# Minibinder mutations against Agrobacterium fabrum holo-[acyl-carrier-protein] synthase

The target is holo-[acyl-carrier-protein] synthase from Agrobacterium fabrum.

Target sequence: MIIGLGSDLIDIRRVEKSIERFGERFTHRCFTDIERAKSDGRKNRAASYAKRFAAKEACSKALGTGLANGVFWKDMGVVNLPGGKPTMILTNGAGARLAAMLPAGHRANIHLTITDDFPYAQAFVIIEALPVNG

Starting binder: MSEELREEKKKFREYVKKIRKSFDKEFKILIKANPDDVSPEEKKKLKKMAKKNFKQFIEILKYIDENYIKRLKQ

Predicted structure:
């Protein structure tokens, strides 16, 4: 069953300006080590960060908390599955919120769609609860 | 069971409505914040990108909802 969903649309140039102005202070505050390693190795570095920023915003909306109530930027990490499919791993306060949303005997499955077409990036998040035995 | 199926169909419509509302809100914020940066060409690009992604998102929602409906019928 669907237990949460959210979306976000962002201007890549705003993220680019934040990277230019604040550098690692911004990227270390908002992104996981995995996200920084992925994004810093890309030719279009700003677009990679912007997609992940939008994913975190969308995820916070899917949790129903926004970036509040113990849910912080780094607690919602974009990762890639084998074959390149993006998804999210939630830790700390975001992980606790996700666990609280799940019915007994259920596990979470997070569907993430991210895309960009300069100067815009967009993300969609669906949180699905699945029975642990199905 | 038919009441549960009717409620699930209503929930699906509400999910689609919620996401469309969220996109419309974000689009308005972008346009209002950067009026000089949203040329007719950029607006066209934004709509094309959003339409493609919205279609993909709706297909994922349908897939999840159909699987949930199948479980309810069992």
């Amino acid at each position: 069953m669907i237990i949460g969903l959210g979306s976000d649309l962002i201007d890549i140039r705003r993220v680019e300006k934040s990277i230019e102005r604040f550098g690692e202070r911004f990227t270390h505050r908002c992104f996981t080590d995995i996200e920084r390693a992925k994004s810093d190795g890309r030719k279009n570095r700003a677009a990679s960060y912007a997609k992940r920023f939008a994913a975190k915003e969308a995820c916070s909306k899917a949790l129903g908390t926004g970036l509040a109530n113990g849910v912080f930027w780094k607690d919602m990490g974009v990762v890639n599955l084998p074959g390149g499919k993006p998804t999210m791993i939630l830790t700390n306060g975001a992980g606790a919120r996700l666990a609280a949303m799940l019915p007994a005997g259920h596990r979470a499955n997070i569907h993430l769609t991210i895309t960009d077409d300069f100067p815009y990036a967009q993300a969609f998040v669906i949180i699905e609860a699945l029975p642990v035995n199905g | 069971m038919s009441e549960e199926l009717r409620e699930e169909k209503k929930k699906f419509r509400e999910y689609v409505k919620k996401i469309r509302k969220s996109f419309d809100k974000e689009f308005k914020i972008l346009i209002k914040a950067n009026p000089d940066d949203v040329s007719p060409e950029e607006k066209k690009k934004l709509k094309k990108m959003a339409k493609k992604n919205f279609k993909q998102f709706i297909e994922i929602l349908k897939y999840i909802d159909e699987n949930y409906i199948k479980r309810l019928k069992q």

All structures and binding effects described here are computed by a prediction model, not measured in a laboratory.

## Contacts along the two binder helices

Round 1 applies E26A+I64L to the starting design, and predicted binding is greatly reduced. Glu26, in the binder's first helix, forms a salt bridge with target Lys61 while lying near the like-charged Asp8. Ile64, in the second helix, rests against target Ile2, His111, Ile126 and Glu128. The mutant cannot be placed reliably on the target, so the lost charge pair, the reshaped side chain or both could be responsible.

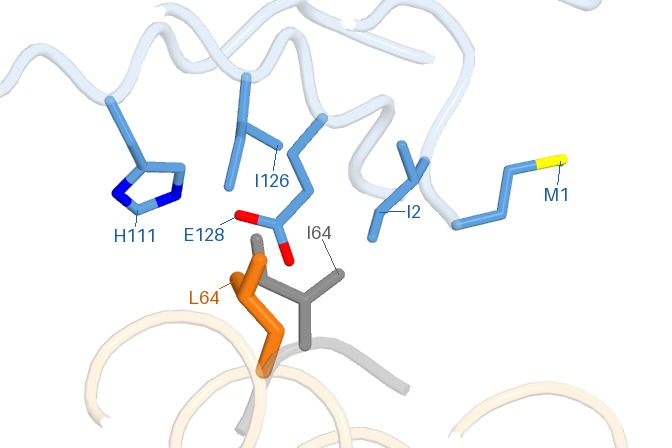
I64L is shown near target Ile2, His111, Ile126 and Glu128, with the old side chain gray, the new one orange and target residues blue. Only one of the repeated predictions is pictured each time, with dashes for its possible hydrogen bonds; the text follows the consensus of the predictions, so the two can differ.

Round 2 tests Y15F+K45N, which sharply reduces predicted binding. Binder Tyr15, in the first helix, lies against target Ile2 and Leu5 and hydrogen bonds to the Ile2 backbone. Lys45, in the second, only grazes target Asp117 and Phe118. No dependable complex emerges. Phenylalanine lacks tyrosine's hydroxyl, which makes the backbone bond a suspect, but removing a positive charge near Asp117 may matter too.

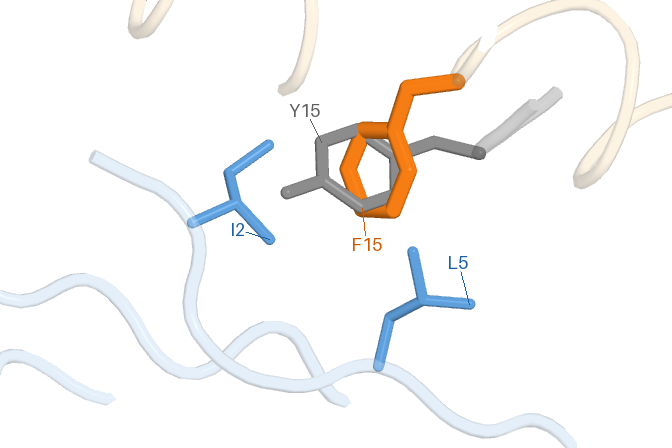
Y15F is shown beside target Ile2 and Leu5.

With E42I+F57W in round 3, predicted binding is again greatly reduced. Both sites are in the binder's second helix, where Glu42 pairs with target Arg13 and Phe57 covers target Leu5, Phe124 and Ile126. Isoleucine cannot form the salt bridge, and tryptophan needs more room, but the mutant's placement is too uncertain to tell these effects apart.

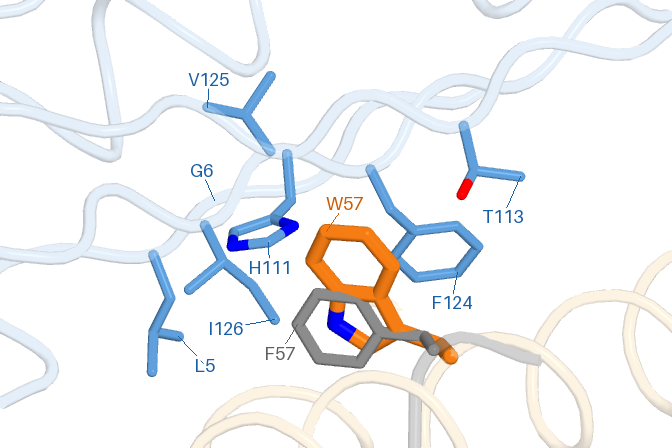
F57W is shown among target Leu5, Phe124, Ile126 and nearby residues.

## The patch around target Ile2 and His111

Round 4 makes the single mutation I64Y, and predicted binding is severely reduced. The binder's isoleucine sits against target Ile2, His111, Ile126 and Glu128, whereas the tyrosine variant has no trustworthy bound position. A large aromatic ring probably does not fit here. The starting design is still the incumbent.

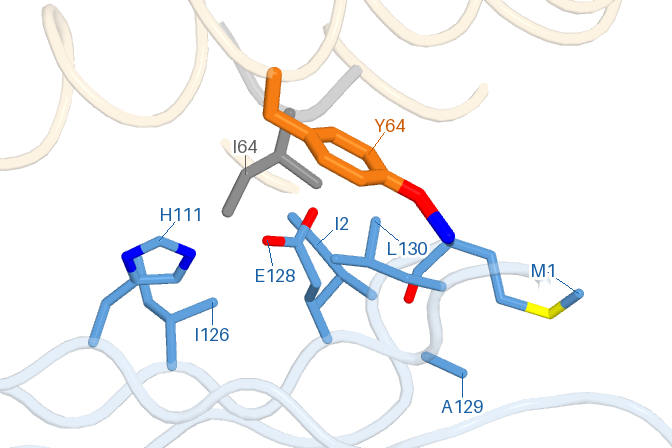
I64Y is shown with target Ile2, His111, Ile126 and Glu128.

In round 5, I64V improves predicted binding and becomes the incumbent. Binder Val64 keeps the contacts with target Ile2, His111 and Glu128 but no longer reaches Ile126, and binder Phe23 loses its contact with target Leu9. These losses do not explain a gain. Valine retains isoleucine's branching with one carbon fewer, so it may let the helix settle more comfortably, a reading that fits the tyrosine result.

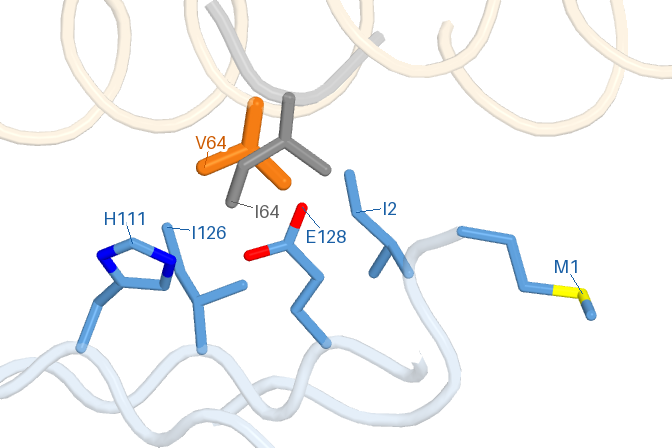
I64V is shown against target Ile2, His111, Ile126 and Glu128.

## The binder loop beside target Tyr120

Round 6 introduces V38T and leaves predicted binding essentially unchanged. Binder residue 38 lies in the loop between the helices and only brushes target Tyr120, whether it is valine or threonine. Exchanging a methyl for a hydroxyl seems to matter little at the rim of the interface. The incumbent keeps its valine.

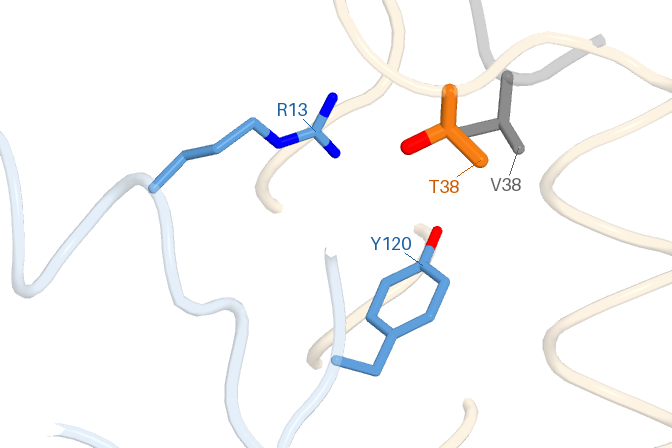
V38T is shown near target Arg13 and Tyr120.

## The central strands of the target

Predicted binding is improved by I19M+A50S in round 7, and both mutations are carried forward. In the binder's first helix, Ile19 touches target Leu5 and Gly6, and the longer, flexible methionine extends to Ser7. In the second helix, residue 50 makes only slight contact with target Gln122 before and after the change. Elsewhere, binder Ser22 gains a hydrogen bond to target Ser7, binder Glu26 moves against that same serine, and binder Glu42 hydrogen bonds to target Tyr120. The binder may be seated more closely, though neither mutation can be credited alone.

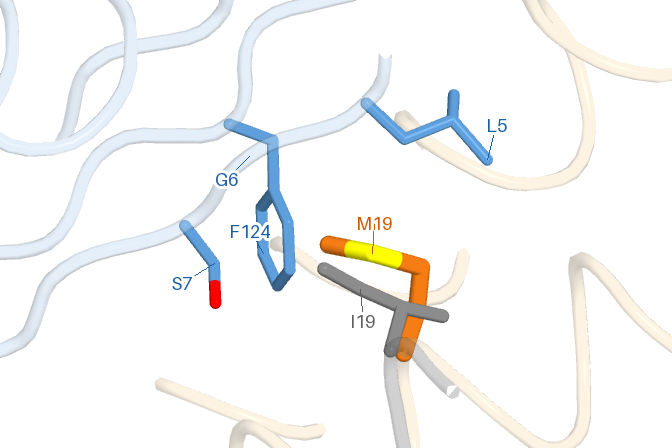
I19M is shown alongside target Leu5, Gly6, Ser7 and Phe124.

Round 8 brings N53T, which improves predicted binding further and gives a new incumbent. Binder Asn53, in the second helix, hydrogen bonds to target Gln122 and touches Phe124. Threonine keeps both interactions and also nestles against Gln122. Its hydroxyl and methyl plausibly suit a spot where polar and aromatic side chains meet. Binder Phe23 gains contact with target Gln122, and binder Glu26 bonds to the backbone of target Asp8, while binder Phe57 and Leu61 release target Leu5 and Ile126, respectively.

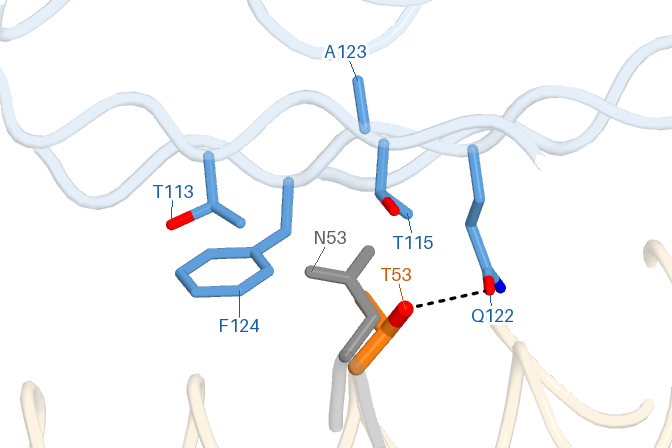
N53T is shown with target Thr113, Thr115, Gln122 and Phe124.

Round 9 tries F57W alone, and predicted binding is greatly reduced. Like the binder's phenylalanine, tryptophan lies on target Phe124 and Ile126. Further along the helix, however, binder Met49 loses target Thr115 and Asp116, and a hydrogen bond that the incumbent's Ser50 makes to target Gln122 disappears. Binder Leu61 regains target Ile126, but the larger ring probably displaces the helix. This mutation may therefore have contributed to the result of round 3.

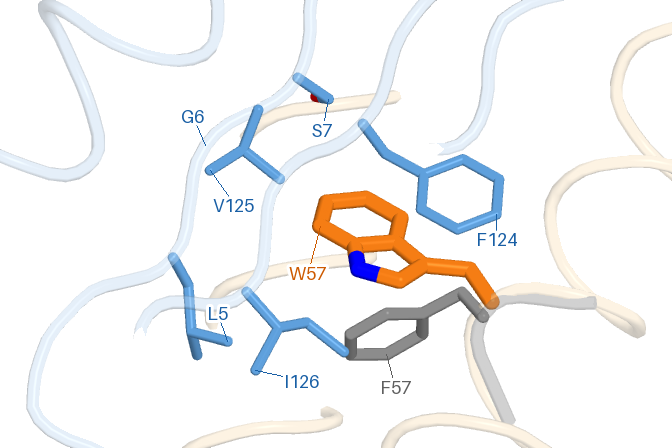
F57W is shown over target Leu5, Phe124, Ile126 and their neighbours.

## The edge at target Arg13

E42Q, in round 10, leaves predicted binding about unchanged and is not kept. Binder Glu42 forms a salt bridge with target Arg13, and both touches and hydrogen bonds to Tyr120. Glutamine retains only the nonpolar contact with Tyr120, while binder Phe57 regains target Leu5. The polar interactions appear dispensable, perhaps because water competes for them at this edge.

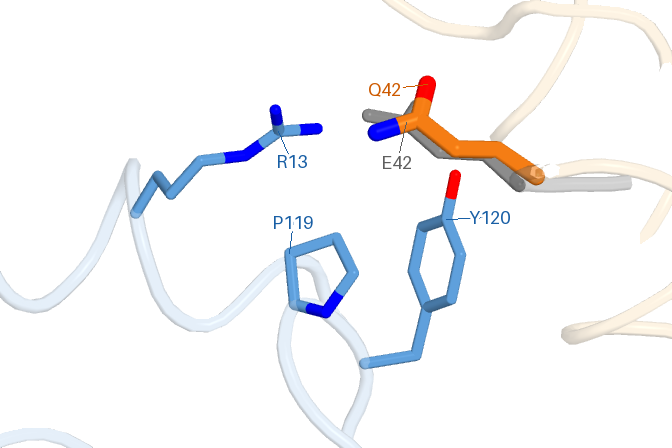
E42Q is shown beside target Arg13, Pro119 and Tyr120.

## The strands near the target's N-terminus

Round 11 tests Y15M, and predicted binding is strongly reduced. The binder's methionine still touches target Ile2 and Leu5 but loses tyrosine's hydrogen bond to the Ile2 backbone. Binder Glu26 also lets go of target Asp8, and binder Glu42 loses its bond to target Tyr120, although binder Phe57 and Leu61 pick up some hydrophobic contact. Both replacements tried at position 15 lack the hydroxyl, which suggests that it anchors the helix. The missing ring could also count here.

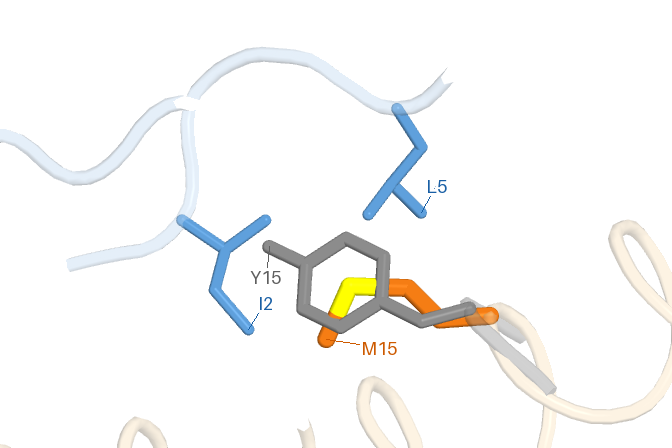
Y15M is shown next to target Ile2 and Leu5.

Predicted binding is reduced in round 12 by M19A. Binder Met19 covers target Leu5 and Gly6, whereas alanine scarcely reaches Leu5. Binder Phe57 and Leu61 close in on that leucine, Leu61 also meets target Ile126, and binder Ser50 loses its bond to target Gln122. Glycine has no side chain, so Gly6 likely leaves a hollow that a long binder residue fills better. The incumbent retains methionine.

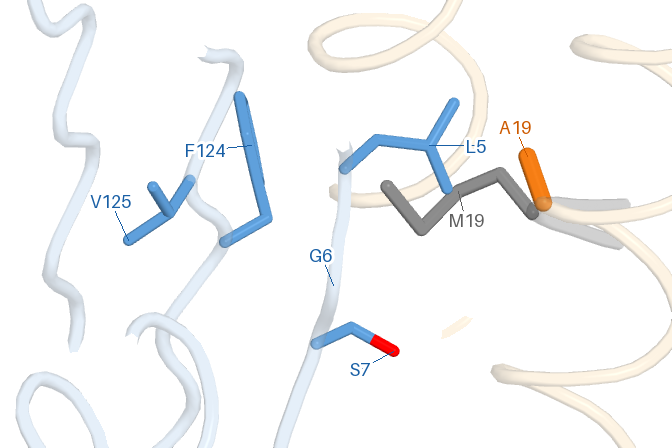
M19A is shown with target Leu5, Gly6, Ser7 and Phe124.

## The target surface beneath the second helix

Round 13 makes I60Q, with predicted binding effectively unchanged. Binder Ile60 rests on target His111, Phe124 and Ile126, and glutamine preserves these contacts while adding a hydrogen bond to His111. Binder Leu61 gains target Ile126, but binder Ser22 loses its bond to target Ser7. The site appears to accept either polarity, with the new bond perhaps just repaying the cost of taking an amide out of water. Isoleucine stays.

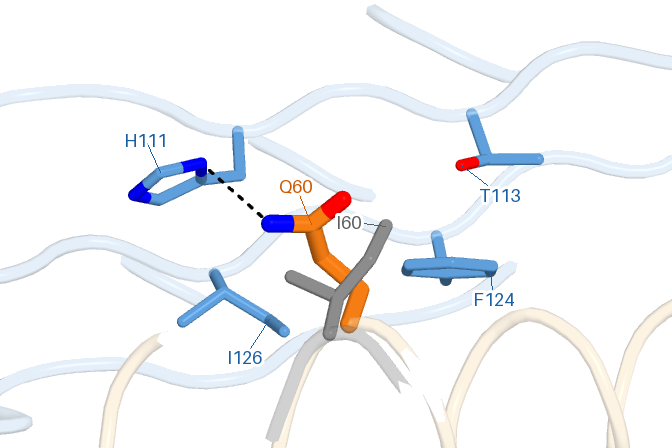
I60Q is shown against target His111, Thr113, Phe124 and Ile126.

For L46F in round 14, predicted binding is also roughly unchanged, so the incumbent stands. Leucine and phenylalanine at this binder position both contact target Leu9 and Tyr120. Binder Phe27 gains target Leu9 and binder Met49 gains target Gln122, while binder Ser50 loses its bond to that glutamine. This hydrophobic site seems to have room for a ring without rewarding it.

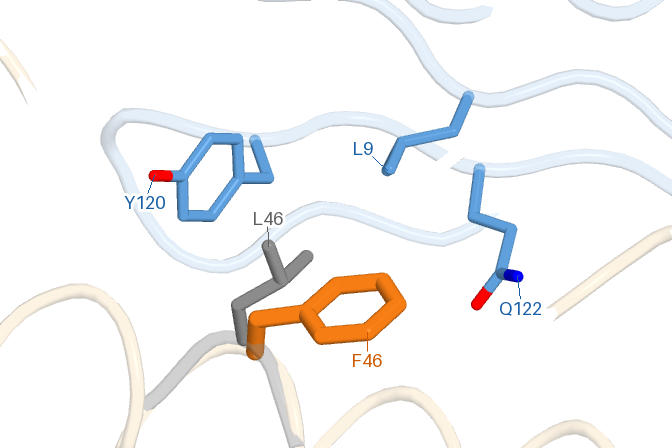
L46F is shown near target Leu9, Tyr120 and Gln122.

Round 15 introduces F57H, which greatly reduces predicted binding. The binder's histidine keeps target Phe124 but trades Ile126 for Thr113. Binder Met19 loses target Gly6 and binder Glu42 leaves target Tyr120, while binder Lys18 and Leu61 gain contact with target Leu5 and Ile126, respectively. A smaller, polar ring probably suits this greasy surface poorly. Taken with tryptophan, it suggests that both size and hydrophobicity matter at position 57.

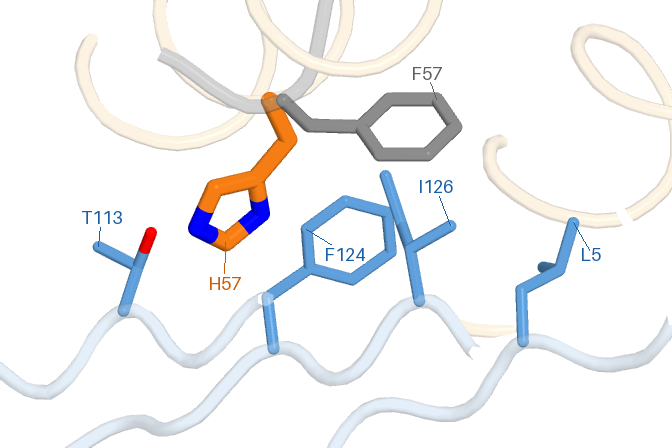
F57H is shown among target Leu5, Thr113, Phe124 and Ile126.

Round 16 combines E42Q+L61G, and predicted binding is greatly reduced. Binder Gln42 gives up the interactions with target Arg13 and Tyr120, only skimming Pro119 and Tyr120. Binder Leu61 rests on target Ile2, but glycine hardly meets Ile2 or Ile126. Binder Ser22 and Glu26 lose their hydrogen bonds to the target's Ser7–Asp8 stretch, despite new contacts from binder Phe12, Phe23 and Phe54. Since E42Q alone is neutral on this incumbent, L61G is the likely cause, as glycine removes a hydrophobic side chain and tends to weaken helices.

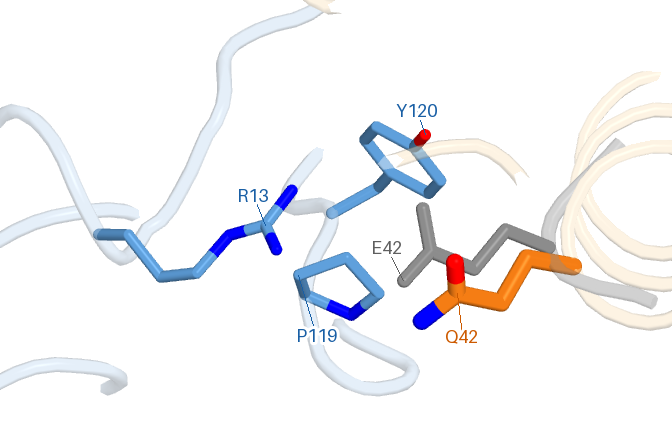
E42Q is shown with target Arg13, Pro119 and Tyr120.

## The resulting complex

The best design is the incumbent from round 8, carrying I19M+A50S+N53T+I64V. Its predicted binding is greatly improved over the starting design, and its interface is modelled with confidence.

Final binder: MSEELREEKKKFREYVKKMRKSFDKEFKILIKANPDDVSPEEKKKLKKMSKKTFKQFIEILKYVDENYIKRLKQ

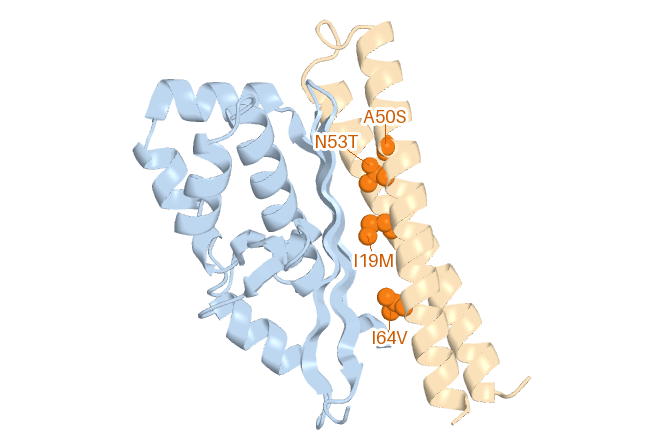
The whole final complex is shown with the target pale blue, the binder pale orange and side chains that differ from the start as orange spheres.

## What this target wants from a binder

The predictions favor two helices lying across the target's strands, with closely fitted side chains over target Ile2, Leu5, Gly6, Phe124 and Ile126. On the binder, they favor tyrosine at 15 to reach the target backbone, a long hydrophobic residue such as methionine at 19, phenylalanine at 57, leucine at 61 and a compact valine at 64.

Beside target Gln122, the predictions prefer threonine to asparagine at binder position 53. Binder Ser50 also bonds there, but its own benefit is unproven. Binder Glu26, which links target Ser7, Asp8 and Lys61, is reasonable to keep, although it is never tested alone.

Other binder positions allow some latitude: threonine at 38, glutamine at 42 or 60, and phenylalanine at 46 each leave predicted binding about unchanged. The changes to avoid are removing the hydroxyl-bearing ring at 15, cutting back 19 or 61, putting a larger or more polar ring at 57, and placing a bulky aromatic at 64. Overall, the predictions appear to reward fit over the target's strands more than added bulk or an extra hydrogen bond.